# A helical minibinder against a bacterial DUF4331 protein

A tryptophan stood out on the surface of the target, a bacterial DUF4331 domain-containing protein, where several side chains of a 93-residue minibinder gathered around its ring. All structures and binding effects described here were computed, and none was measured.

Target sequence: MSHHLDTPLARQNGRLYIDDLYVFQGDASTVFIVDVNSTITGPDVQAGLHPEARYEFKVHVDDGAFEELTLRIAADGEPDADGRQTFTVRSLTGDEARDDSAEGTLLASGRTGEEVSGGGVRVWTDRVIDPFYIDLGQLATINAAVAKGTKVDSSTWDPQRATNSFANTTVQAIVVEVSHEHPILRPGARVGVWCATKLATDAGGWRQINRFGLPMMWPIFWPTDADFSNPANDRHPSEDREGAGKYIADQIAAVVAANGNSADPQGYGWTAMQRIFPEVMPYVVGTPASFGFAGINGRSLADNAPEVMFSLVLGKATPDGLDPSVNERLRTTTFPYVVKP

Starting binder: GKADIKELFIYIFRQKEVVSSYRILDKEDYRELIKDHIKYMIEYFSKHNEKFGKFLKDLLKDLEEKDFSKEELKKIAKEIVEELWDLIIEAAR

Backbone model:
């Protein structure tokens, strides 16, 4: 008897997979956005948040190796007849930020699709049009060169004809806006941000399923990333350099050497890897976010992350033929900052 | 015609989630997830790349008839990623 072919179980995993993280300033506040469950994997995505999952933003302070703040979002059951779920947002600080058994402090509770406020935060979650933009033809061209350590073939793709391959893709966004009155998120604070999805186990514990700090990290290194990206999902960012550091540095060194983009390819590869790992997005609270080649300081919804990461990996300015005008209608300047379909 | 590059990316993004799901699913559910995605891809690739379509059909038959360990299932799922990646690179040329 086969009762597994079209089960909800086969489709539920999409709600655990992170597509992007954004960190930028709001009005006297810090905005965190994680996107999950993208239709870039196909149109048959299951609605809502996973009822047995936790969606967590992780915040490090200064150069700390471990998070000092966790913002934890969890839904209480599957969507109801109106397609809505009840969810909570909780804060965990200090040692509790790293403790899956800790209950944390309830900041607010409410329903998906509605603004929920309390405890110095505003929270909103619903399906939105994906603000991420990329030409996947360029990704294929660059990835072929990176994977083989060869010169980029400029005859296969033209920035003058670039288009957004993610046009009309939708994601489940979770938006958390935290007041600057929060002790860890005061203006001038140096923080590092990442996010994770965790799933309840039958034994009453939690297992990390997916995590995300920096955009475009693994797609550039396909397919040879398979032995590194999946293990990384089970691990904390503090293990990144020991895990995949040499692999990433060597891949970058080989491709920059093949393209003549560095006088010291090995040194460049090592330096670029250190800017990527530990995979935690640096941000100075109270400043404009800019995910840029010259430096990473958060990530706004407008930032052209693929162009930045292609340039970092190749060791040379690598225009992607796209700019922030591509998603101008998919972002706003007021909460919840993202746009429904 | 030839497989469209955006469609190929849809399948590889989905297949990478399938690979990662060994961490969530027991062996039988994982086997069924792999089979489900293969069936979905067969519909497209039977028309757009007969060689890969046949590869998928043969693999589906193996998955229906043979017993695999969870580690062997993970390897099968990763092999499909590598095949899809090869197709993406060819489509970009």
């Amino acid at each position: 008897m086969s009762h597994h072919l079209d089960t909800p179980l086969a489709r539920q995993n999409g709600r655990l997979y992170i597509d992007d993280l954004y960190v930028f300033q709001g009005d006297a506040s810090t905005v965190f956005i994680v996107d999950v469950n993208s239709t870039i994997t196909g149109p048959d995505v299951q609605a809502g948040l996973h009822p047995e999952a936790r969606y967590e933003f992780k915040v490090h302070v200064d150069d700390g190796a471990f998070e000092e703040l966790t913002l934890r979002i969890a839904a209480d059951g599957e969507p109801d007849a109106d397609g809505r779920q009840t969810f909570t947002v909780r804060s965990l600080t200090g040692d509790e930020a790293r403790d899956d058994s800790a209950e944390g402090t309830l900041l607010a509770s409410g329903r998906t699709g509605e603004e929920v406020s309390g405890g110095g935060v505003r929270v909103w979650t619903d399906r939105v049009i994906d603000p991420f933009y990329i030409d996947l033809g360029q990704l294929a061209t660059i990835n072929a060169a990176v994977a083989k350590g060869t010169k980029v073939d400029s005859s296969t793709w033209d920035p003058q004809r670039a288009t957004n391959s993610f046009a009309n893709t939708t994601v489940q966004a979770i938006v958390v806006e935290v007041s600057h009155e929060h002790p860890i998120l005061r203006p001038g604070a140096r923080v590092g941000v990442w996010c994770a999805t965790k799933l309840a186990t039958d034994a009453g514990g939690w297992r990390q399923i997916n995590r995300f700090g920096l955009p475009m990290m693994w797609p550039i290194f396909w397919p040879t990333d398979a032995d590194f990206s999946n293990p990384a999902n089970d691990r904390h960012p503090s293990e990144d350099r020991e895990g995949a550091g040499k692999y990433i540095a060597d891949q970058i060194a080989a491709v920059v050497a093949a393209n003549g983009n560095s006088a010291d390819p090995q040194g460049y590869g090592w330096t670029a890897m250190q800017r990527i790992f530990p995979e935690v997005m640096p941000y100075v609270v109270g400043t404009p976010a800019s995910f840029g080649f010259a430096g990473i300081n958060g990530r706004s919804l407008a930032d052209n992350a693929p162009e930045v990461m292609f340039s970092l990996v190749l060791g040379k300015a690598t225009p992607d033929g796209l700019d922030p005008s591509v998603n101008e209608r998919l972002r706003t300047t007021t909460f919840p900052y993202v746009v429904k379909p | 015609g030839k497989a469209d590059i955006k469609e190929l990316f849809i399948y590889i993004f989905r297949q990478k989630e399938v690979v990662s799901s060994y961490r969530i699913l027991d062996k039988e559910d994982y086997r069924e997830l792999i089979k489900d995605h293969i069936k979905y891809m067969i519909e497209y690739f039977s028309k757009h790349n007969e060689k890969f379509g046949k590869f998928l059909k043969d693999l589906l038959k193996d998955l229906e008839e043979k017993d695999f360990s969870k580690e062997e299932l993970k390897k099968i799922a990763k092999e499909i990623v590598e095949e899809l990646w090869d197709l993406i690179i060819e489509a970009a040329r």

That tryptophan, Trp222, met the binder's Phe9, Ile12, Phe13 and Lys16 from helix 1, and Trp85 from helix 4. Farther along helix 1, Arg23 and Ile24 lay against the target strand carrying Ile209. Each trial altered several binder residues in the parent sequence, the best design up to that point, so outcomes belonged to whole sets of substitutions.

## Trial 1

Owing to Phe9Gln + Arg23Lys + Arg93Ala, the predicted complex weakened sharply, and no reliable pose emerged. Binder Phe9 had rested on the target's Leu136, Leu139, Ala140 and Trp222, a greasy patch probably ill suited to glutamine. Lysine kept the charge with which Arg23 had paired with target Asp234, but offered fewer hydrogen-bond donors.

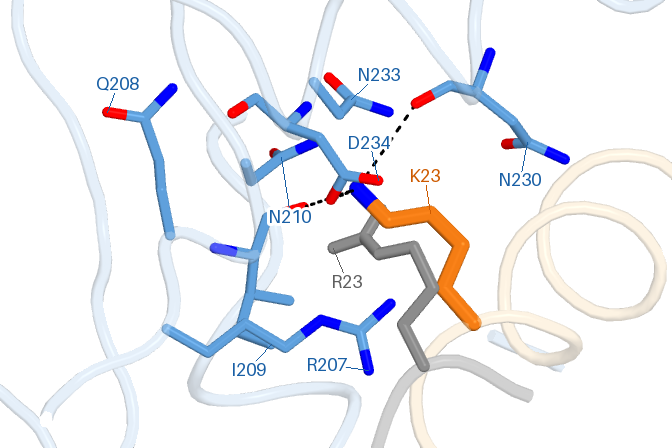
Arg23Lys near Arg207, Ile209 and Asp234, with the old side chain gray, the new one orange and target residues blue. Here and below, any dashes link polar atoms that lie close in one sampled model; some don't hold up in repeat predictions, and the text doesn't count them.

## Trial 2

Put simply, Phe13Ile + Glu17Gln + Ser20Leu made the binder stick less tightly in the prediction. Binder Phe13 had spanned the target's Ile40, Leu136, Phe166 and Trp222, whereas isoleucine reached only Ile40 and Thr41. Gln17 still met target Tyr17, and Leu20 gained target Ile209, but the lost aromatic packing probably mattered more.

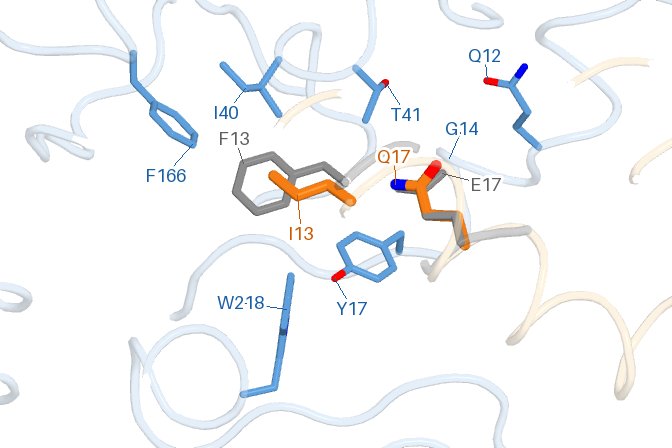
Phe13Ile + Glu17Gln beside target Tyr17, Ile40, Thr41 and Phe166.

## Trial 3

Under Ser20Met + Asp36Glu + Trp85Phe, the predicted affinity moved upward, and this design became the parent sequence. Binder Ser20 had only grazed the target; the longer, flexible methionine packed against target Tyr17 and Asn210, a plausible source of the gain. Phe85 gave up the tryptophan's hydrogen bonds and its contact with target Trp222, but stayed against Asn143, Ala147 and Pro223. Glu36 hardly made contact.

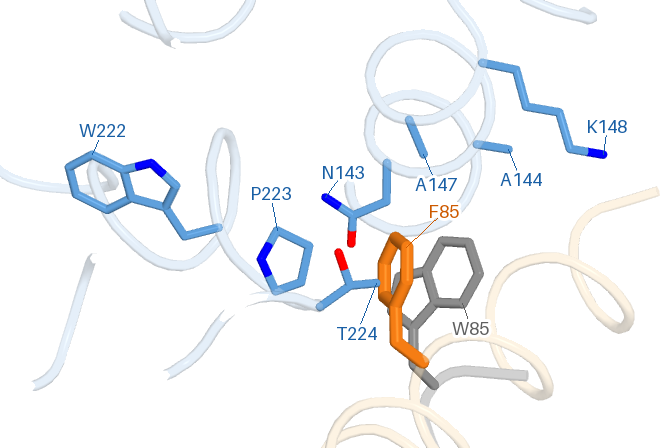
Trp85Phe among target Asn143, Ala147, Trp222 and Pro223.

## Trial 4

Owing to Arg23Thr + Leu33Asp + Val81Leu, the modelled complex weakened greatly and lacked a dependable pose. Binder Arg23 had hydrogen-bonded to the backbone of target Gln208 and Ile209 and formed a salt bridge with Asp234. Short, neutral threonine was unlikely to do both. The other replaced residues had only brushed the target.

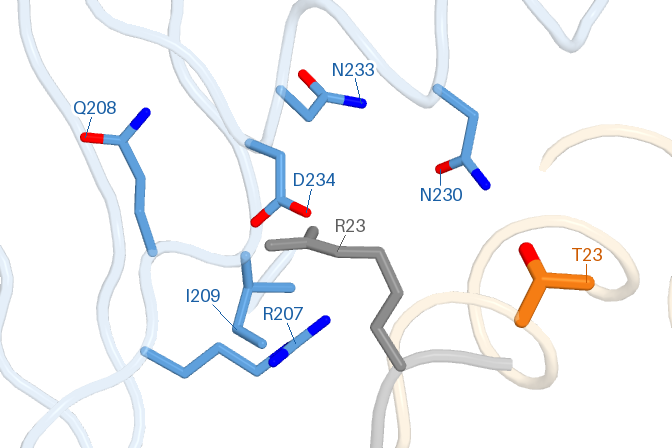
Arg23Thr, overlaid on the parent's pose, near target Gln208, Ile209 and Asp234.

## Trial 5

Put simply, Tyr40Leu + Glu82Asp + Arg93Gln was predicted to make the binder stick far less tightly, with no credible pose. The original residues had merely skimmed the target's His4, Thr224 and Thr156, respectively, so their contacts did not explain the loss.

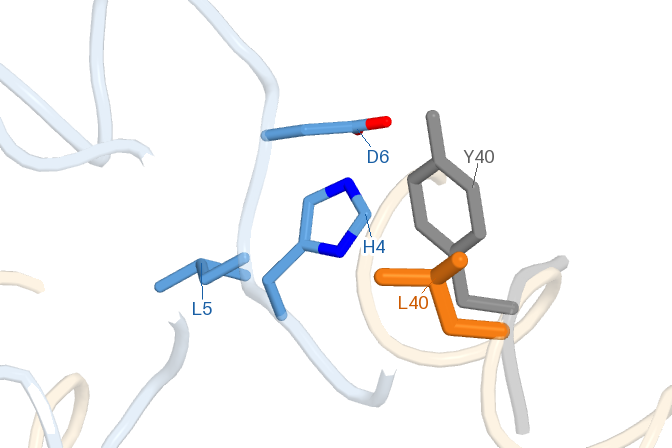
Tyr40Leu, overlaid on the parent's pose, near target His4, Leu5 and Asp6.

## Trial 6

Under Glu17Trp + Met20Ile + Arg93Tyr, the computed affinity fell steeply, and the pose became uncertain. Binder Glu17 had lain against target Tyr17 and Thr41, where tryptophan may have been too bulky. Branched isoleucine may also have lacked Met20's reach toward target Asn210.

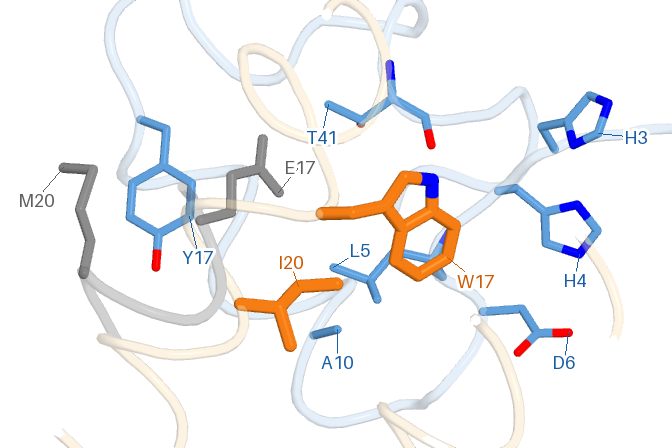
Met20Ile + Glu17Trp, overlaid on the parent's pose, near target His4, Tyr17 and Thr41.

## Trial 7

Owing to Arg14Lys + Tyr40Phe + Arg93Glu, the predicted complex became much weaker, without a trustworthy pose. Binder Arg14 had packed against target Thr41 and hydrogen-bonded to its backbone, which lysine might do less well. The other sites were marginal contacts, leaving so large a loss poorly explained.

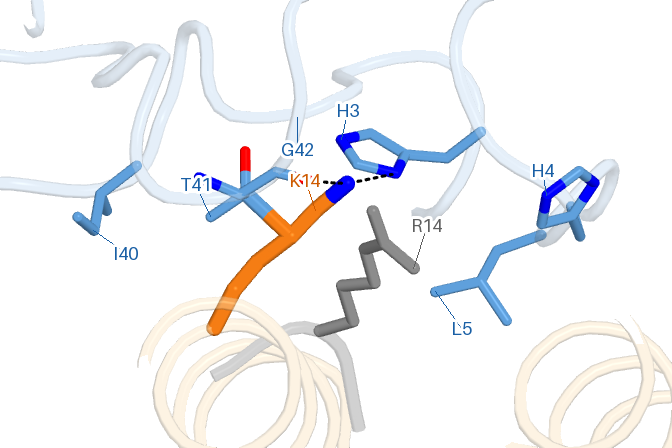
Arg14Lys beside target Ile40, Thr41 and Gly42.

## Trial 8

Put simply, Lys16Phe + Ser21Leu + Leu25Thr left the binder sticking far less tightly in the model, which found no convincing pose. Binder Ser21 had hydrogen-bonded to target Asn13 and Tyr17, and leucine had no hydroxyl to offer. A rigid ring may also have fitted poorly where binder Lys16 had leaned on target Trp218.

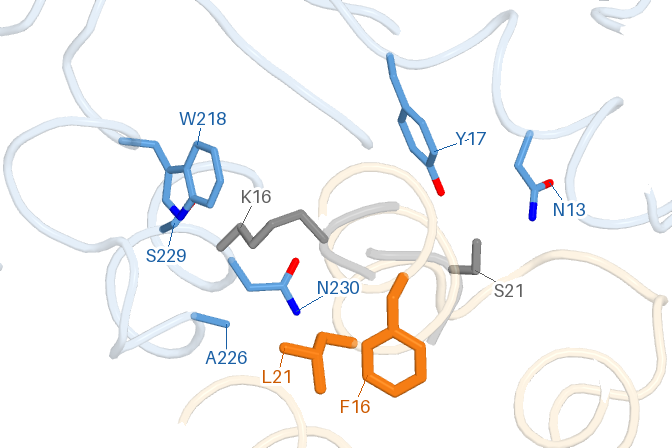
Lys16Phe + Ser21Leu, overlaid on the parent's pose, near target Asn13, Tyr17 and Trp218.

## Trial 9

Under Lys6Tyr + Leu33Lys + Ile88Met, the expected affinity dropped a long way. Binder Tyr6 packed against target Leu136 and Ser165 but lost the lysine's hydrogen bond to the Ser165 backbone. Met88 retained target Ala140, and Lys33 made no lasting contact. The binder shifted, and its residues 17 and 21 lost their backbone hydrogen bonds to target Tyr17, suggesting that helix 1 sat less well.

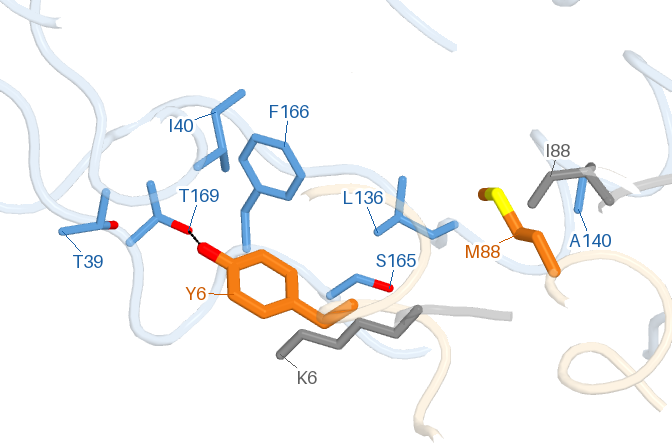
Lys6Tyr + Ile88Met near target Leu136, Ala140 and Ser165.

## Trial 10

Owing to Ile24Met + Leu33Ile + Glu36Tyr, the computed complex weakened severely and had no well-defined pose. Binder Ile24 had nestled among the target's Asn13, Leu16, Leu199 and Ile209. Methionine was also hydrophobic, but may have matched that hollow less well than a compact, branched chain.

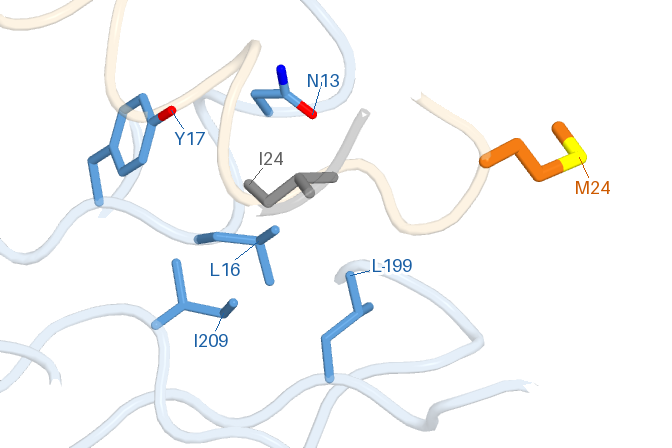
Ile24Met, overlaid on the parent's pose, among target Asn13, Leu16, Leu199 and Ile209.

## Trial 11

Put simply, Met20Tyr + Tyr40Lys + Tyr44Asn made the binder stick much less tightly, as modelled. Binder Tyr20 kept target Tyr17, exchanged Asn210 for Asn230 and hydrogen-bonded to Asn233. However, binder Phe13 lost target Leu136, and the backbone hydrogen bonds to Tyr17 disappeared. Lys40 and Asn44 made no steady contact, so any effect from them was probably indirect, perhaps through the binder's fold.

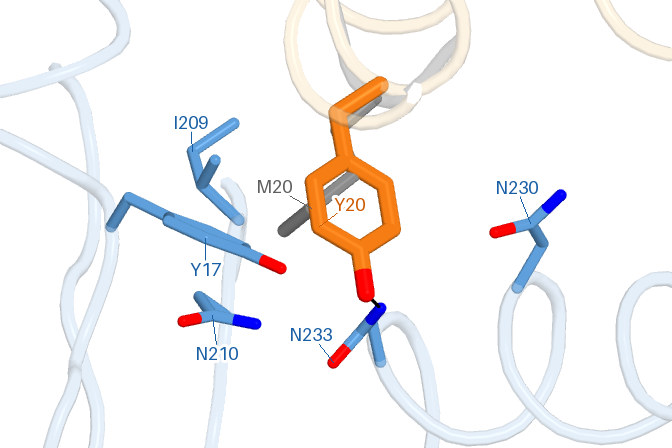
Met20Tyr near target Tyr17, Asn210, Asn230 and Asn233.

## Trial 12

Under Arg14His + Arg23Trp + Lys78Tyr, the predicted affinity moved downward. Binder His14 preserved the hydrogen bond to target Thr41. Trp23 packed against target Arg207 and Asp234 but lost the arginine's hydrogen bonds and salt bridge, while Tyr78 traded a salt bridge with target Asp227 for packing on Trp222 and Ala226. The new aromatic contacts apparently did not repay the polar ones.

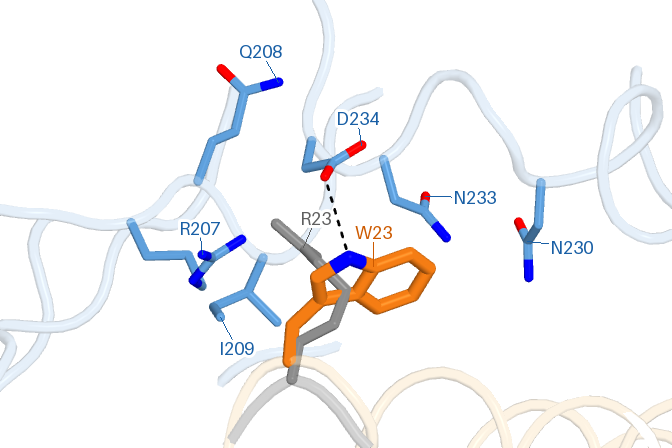
Arg23Trp beside target Arg207, Ile209 and Asp234.

## Trial 13

Owing to Lys6Ser + Tyr40Leu + Tyr44Ser, the modelled complex weakened. Binder Ser6 lost the hydrogen bond to target Ser165, presumably being too short, and a new salt bridge between binder Asp29 and target Arg11 did not rescue the design. Leu40 grazed target Leu9. Because a pose survived here, Tyr40Leu alone seemed an unlikely explanation for trial 5.

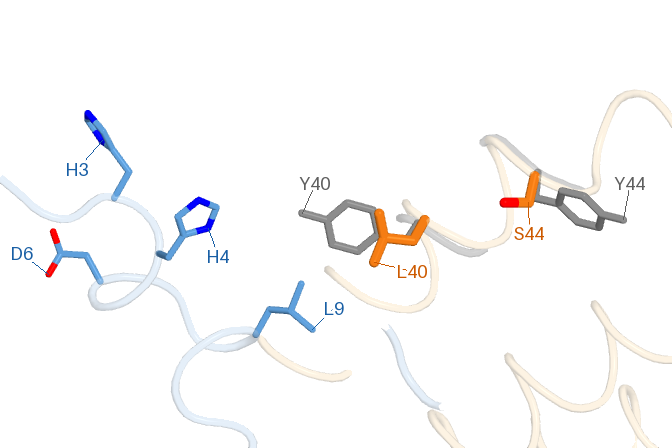
Tyr40Leu + Tyr44Ser near target His4, Asp6 and Leu9.

## Trial 14

Put simply, Phe9Val + Phe13Tyr + Ile24Thr was expected to make the binder stick far less tightly, and no secure pose was found. Each substitution altered a hydrophobic anchor of helix 1. Valine offered less surface to target Leu136 and Leu139, tyrosine brought a hydroxyl toward Ile40 and Phe166, and threonine added polarity beside Leu199. Any of these could have contributed.

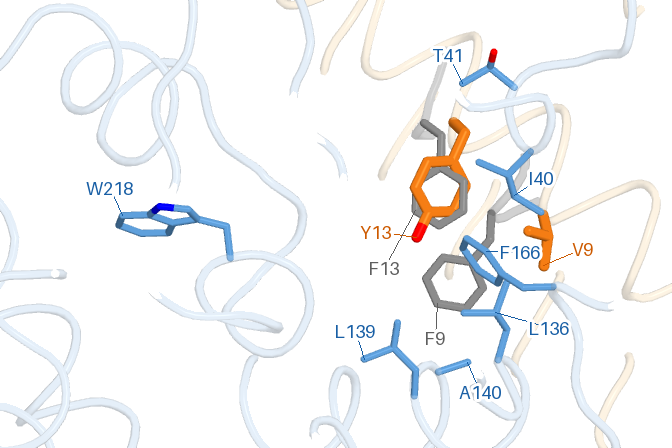
Phe13Tyr + Phe9Val near target Ile40, Leu136, Leu139 and Phe166.

## Trial 15

Under Glu7Val + Arg23Met + Phe85Leu, the computed affinity plunged, leaving the pose unresolved. Methionine could mimic the aliphatic stem of binder Arg23, but not its salt bridge or side-chain hydrogen bonds. Leucine probably covered less of target Ala147 and Pro223 than Phe85 had. Binder Glu7 had made no stable contact.

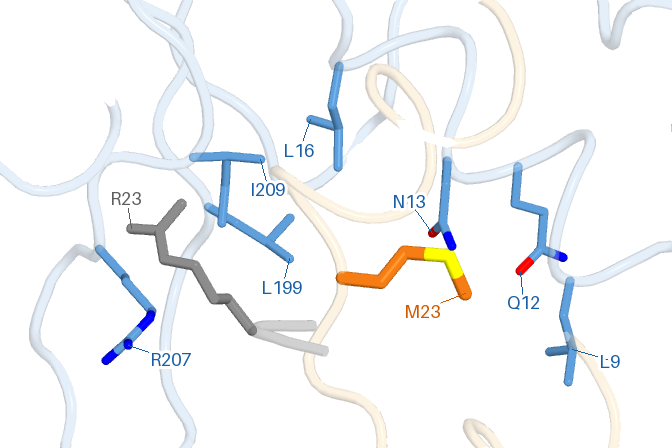
Arg23Met, overlaid on the parent's pose, near target Leu199, Arg207 and Ile209.

## Trial 16

Owing to Met20Ala + Leu25Phe + Glu82Pro, the predicted complex weakened drastically and yielded no reliable pose. Alanine removed most of the side chain that had met target Tyr17 and Asn210. Proline, lacking a backbone NH, may also have disrupted the binder's helix 4.

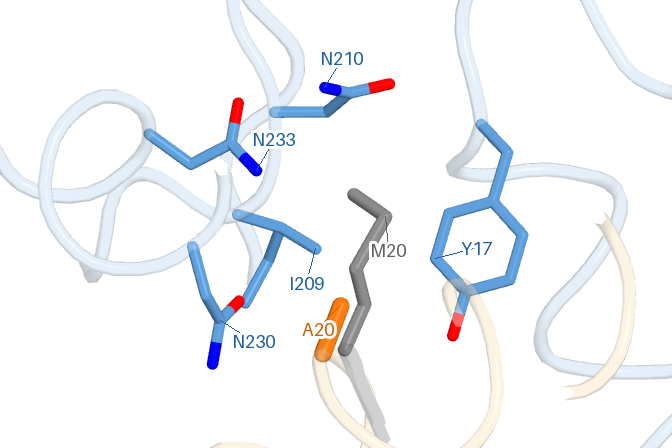
Met20Ala, overlaid on the parent's pose, near target Tyr17, Ile209 and Asn210.

## Trial 17

Put simply, Val19Leu + Lys74Tyr + Ala92Val was predicted to make the binder stick more tightly, and the substitutions were kept. Binder Leu19 packed against target Ala226, and both its backbone and Tyr74 hydrogen-bonded to target Asn230, which the old residues had only grazed. Val92 stayed on target Ala140 but lost a backbone hydrogen bond to Thr156. Binder Met20 additionally reached target Asn13, Leu16 and Ile209. Together, these gains seemed to outweigh the loss of hydrogen bonds to target Tyr17.

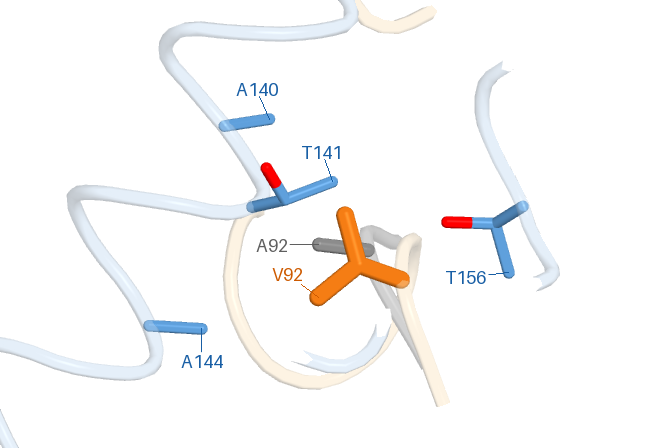
Ala92Val near target Ala140, Ala144 and Thr156.

## What the target wants from a binder

The best design combined the substitutions of trials 3 and 17. Its interface was modelled with confidence, and its predicted binding far exceeded that of the starting binder.

Final binder: GKADIKELFIYIFRQKEVLMSYRILDKEDYRELIKEHIKYMIEYFSKHNEKFGKFLKDLLKDLEEKDFSKEELYKIAKEIVEELFDLIIEAVR

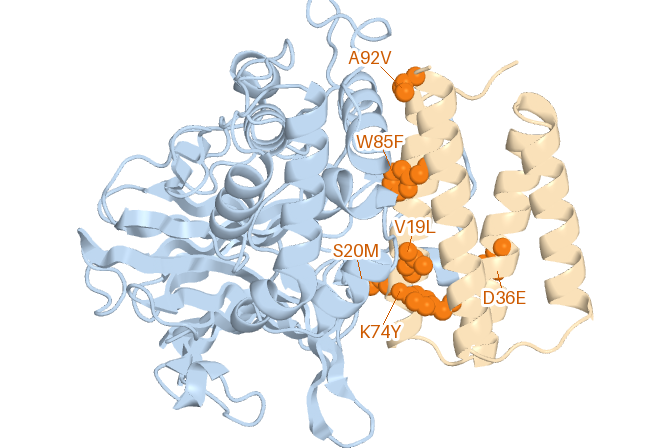
The final complex, with the target pale blue, the binder pale orange and side chains that differ from the start as orange spheres.

The predictions favored a hydrophobic face on helix 1: Phe9 and Phe13 over the target's Leu136 patch, flexible Met20 between target Tyr17 and Ile209, and branched Ile24 against target Leu199. Polar partners accompanied them, with binder Lys6 and Arg14 bonding to the target backbone, Ser21 to target Asn13, and Arg23 to both the Ile209 strand and Asp234. Binder Leu19 and Tyr74 engaged target Asn230, while Phe85, Ile88, Ile89 and Val92 supplied nonpolar cover for target Pro223, Ala140 and Ala144. Close packing on Trp222 was absent from the final interface.

The predictions disfavored sets that shrank the hydrophobic anchors or made them polar, replaced Arg23, or exchanged salt bridges for aromatic bulk. No substitution was tested alone, so these preferences remained inferences, and even residues at the edge of the interface could not be assumed free to change.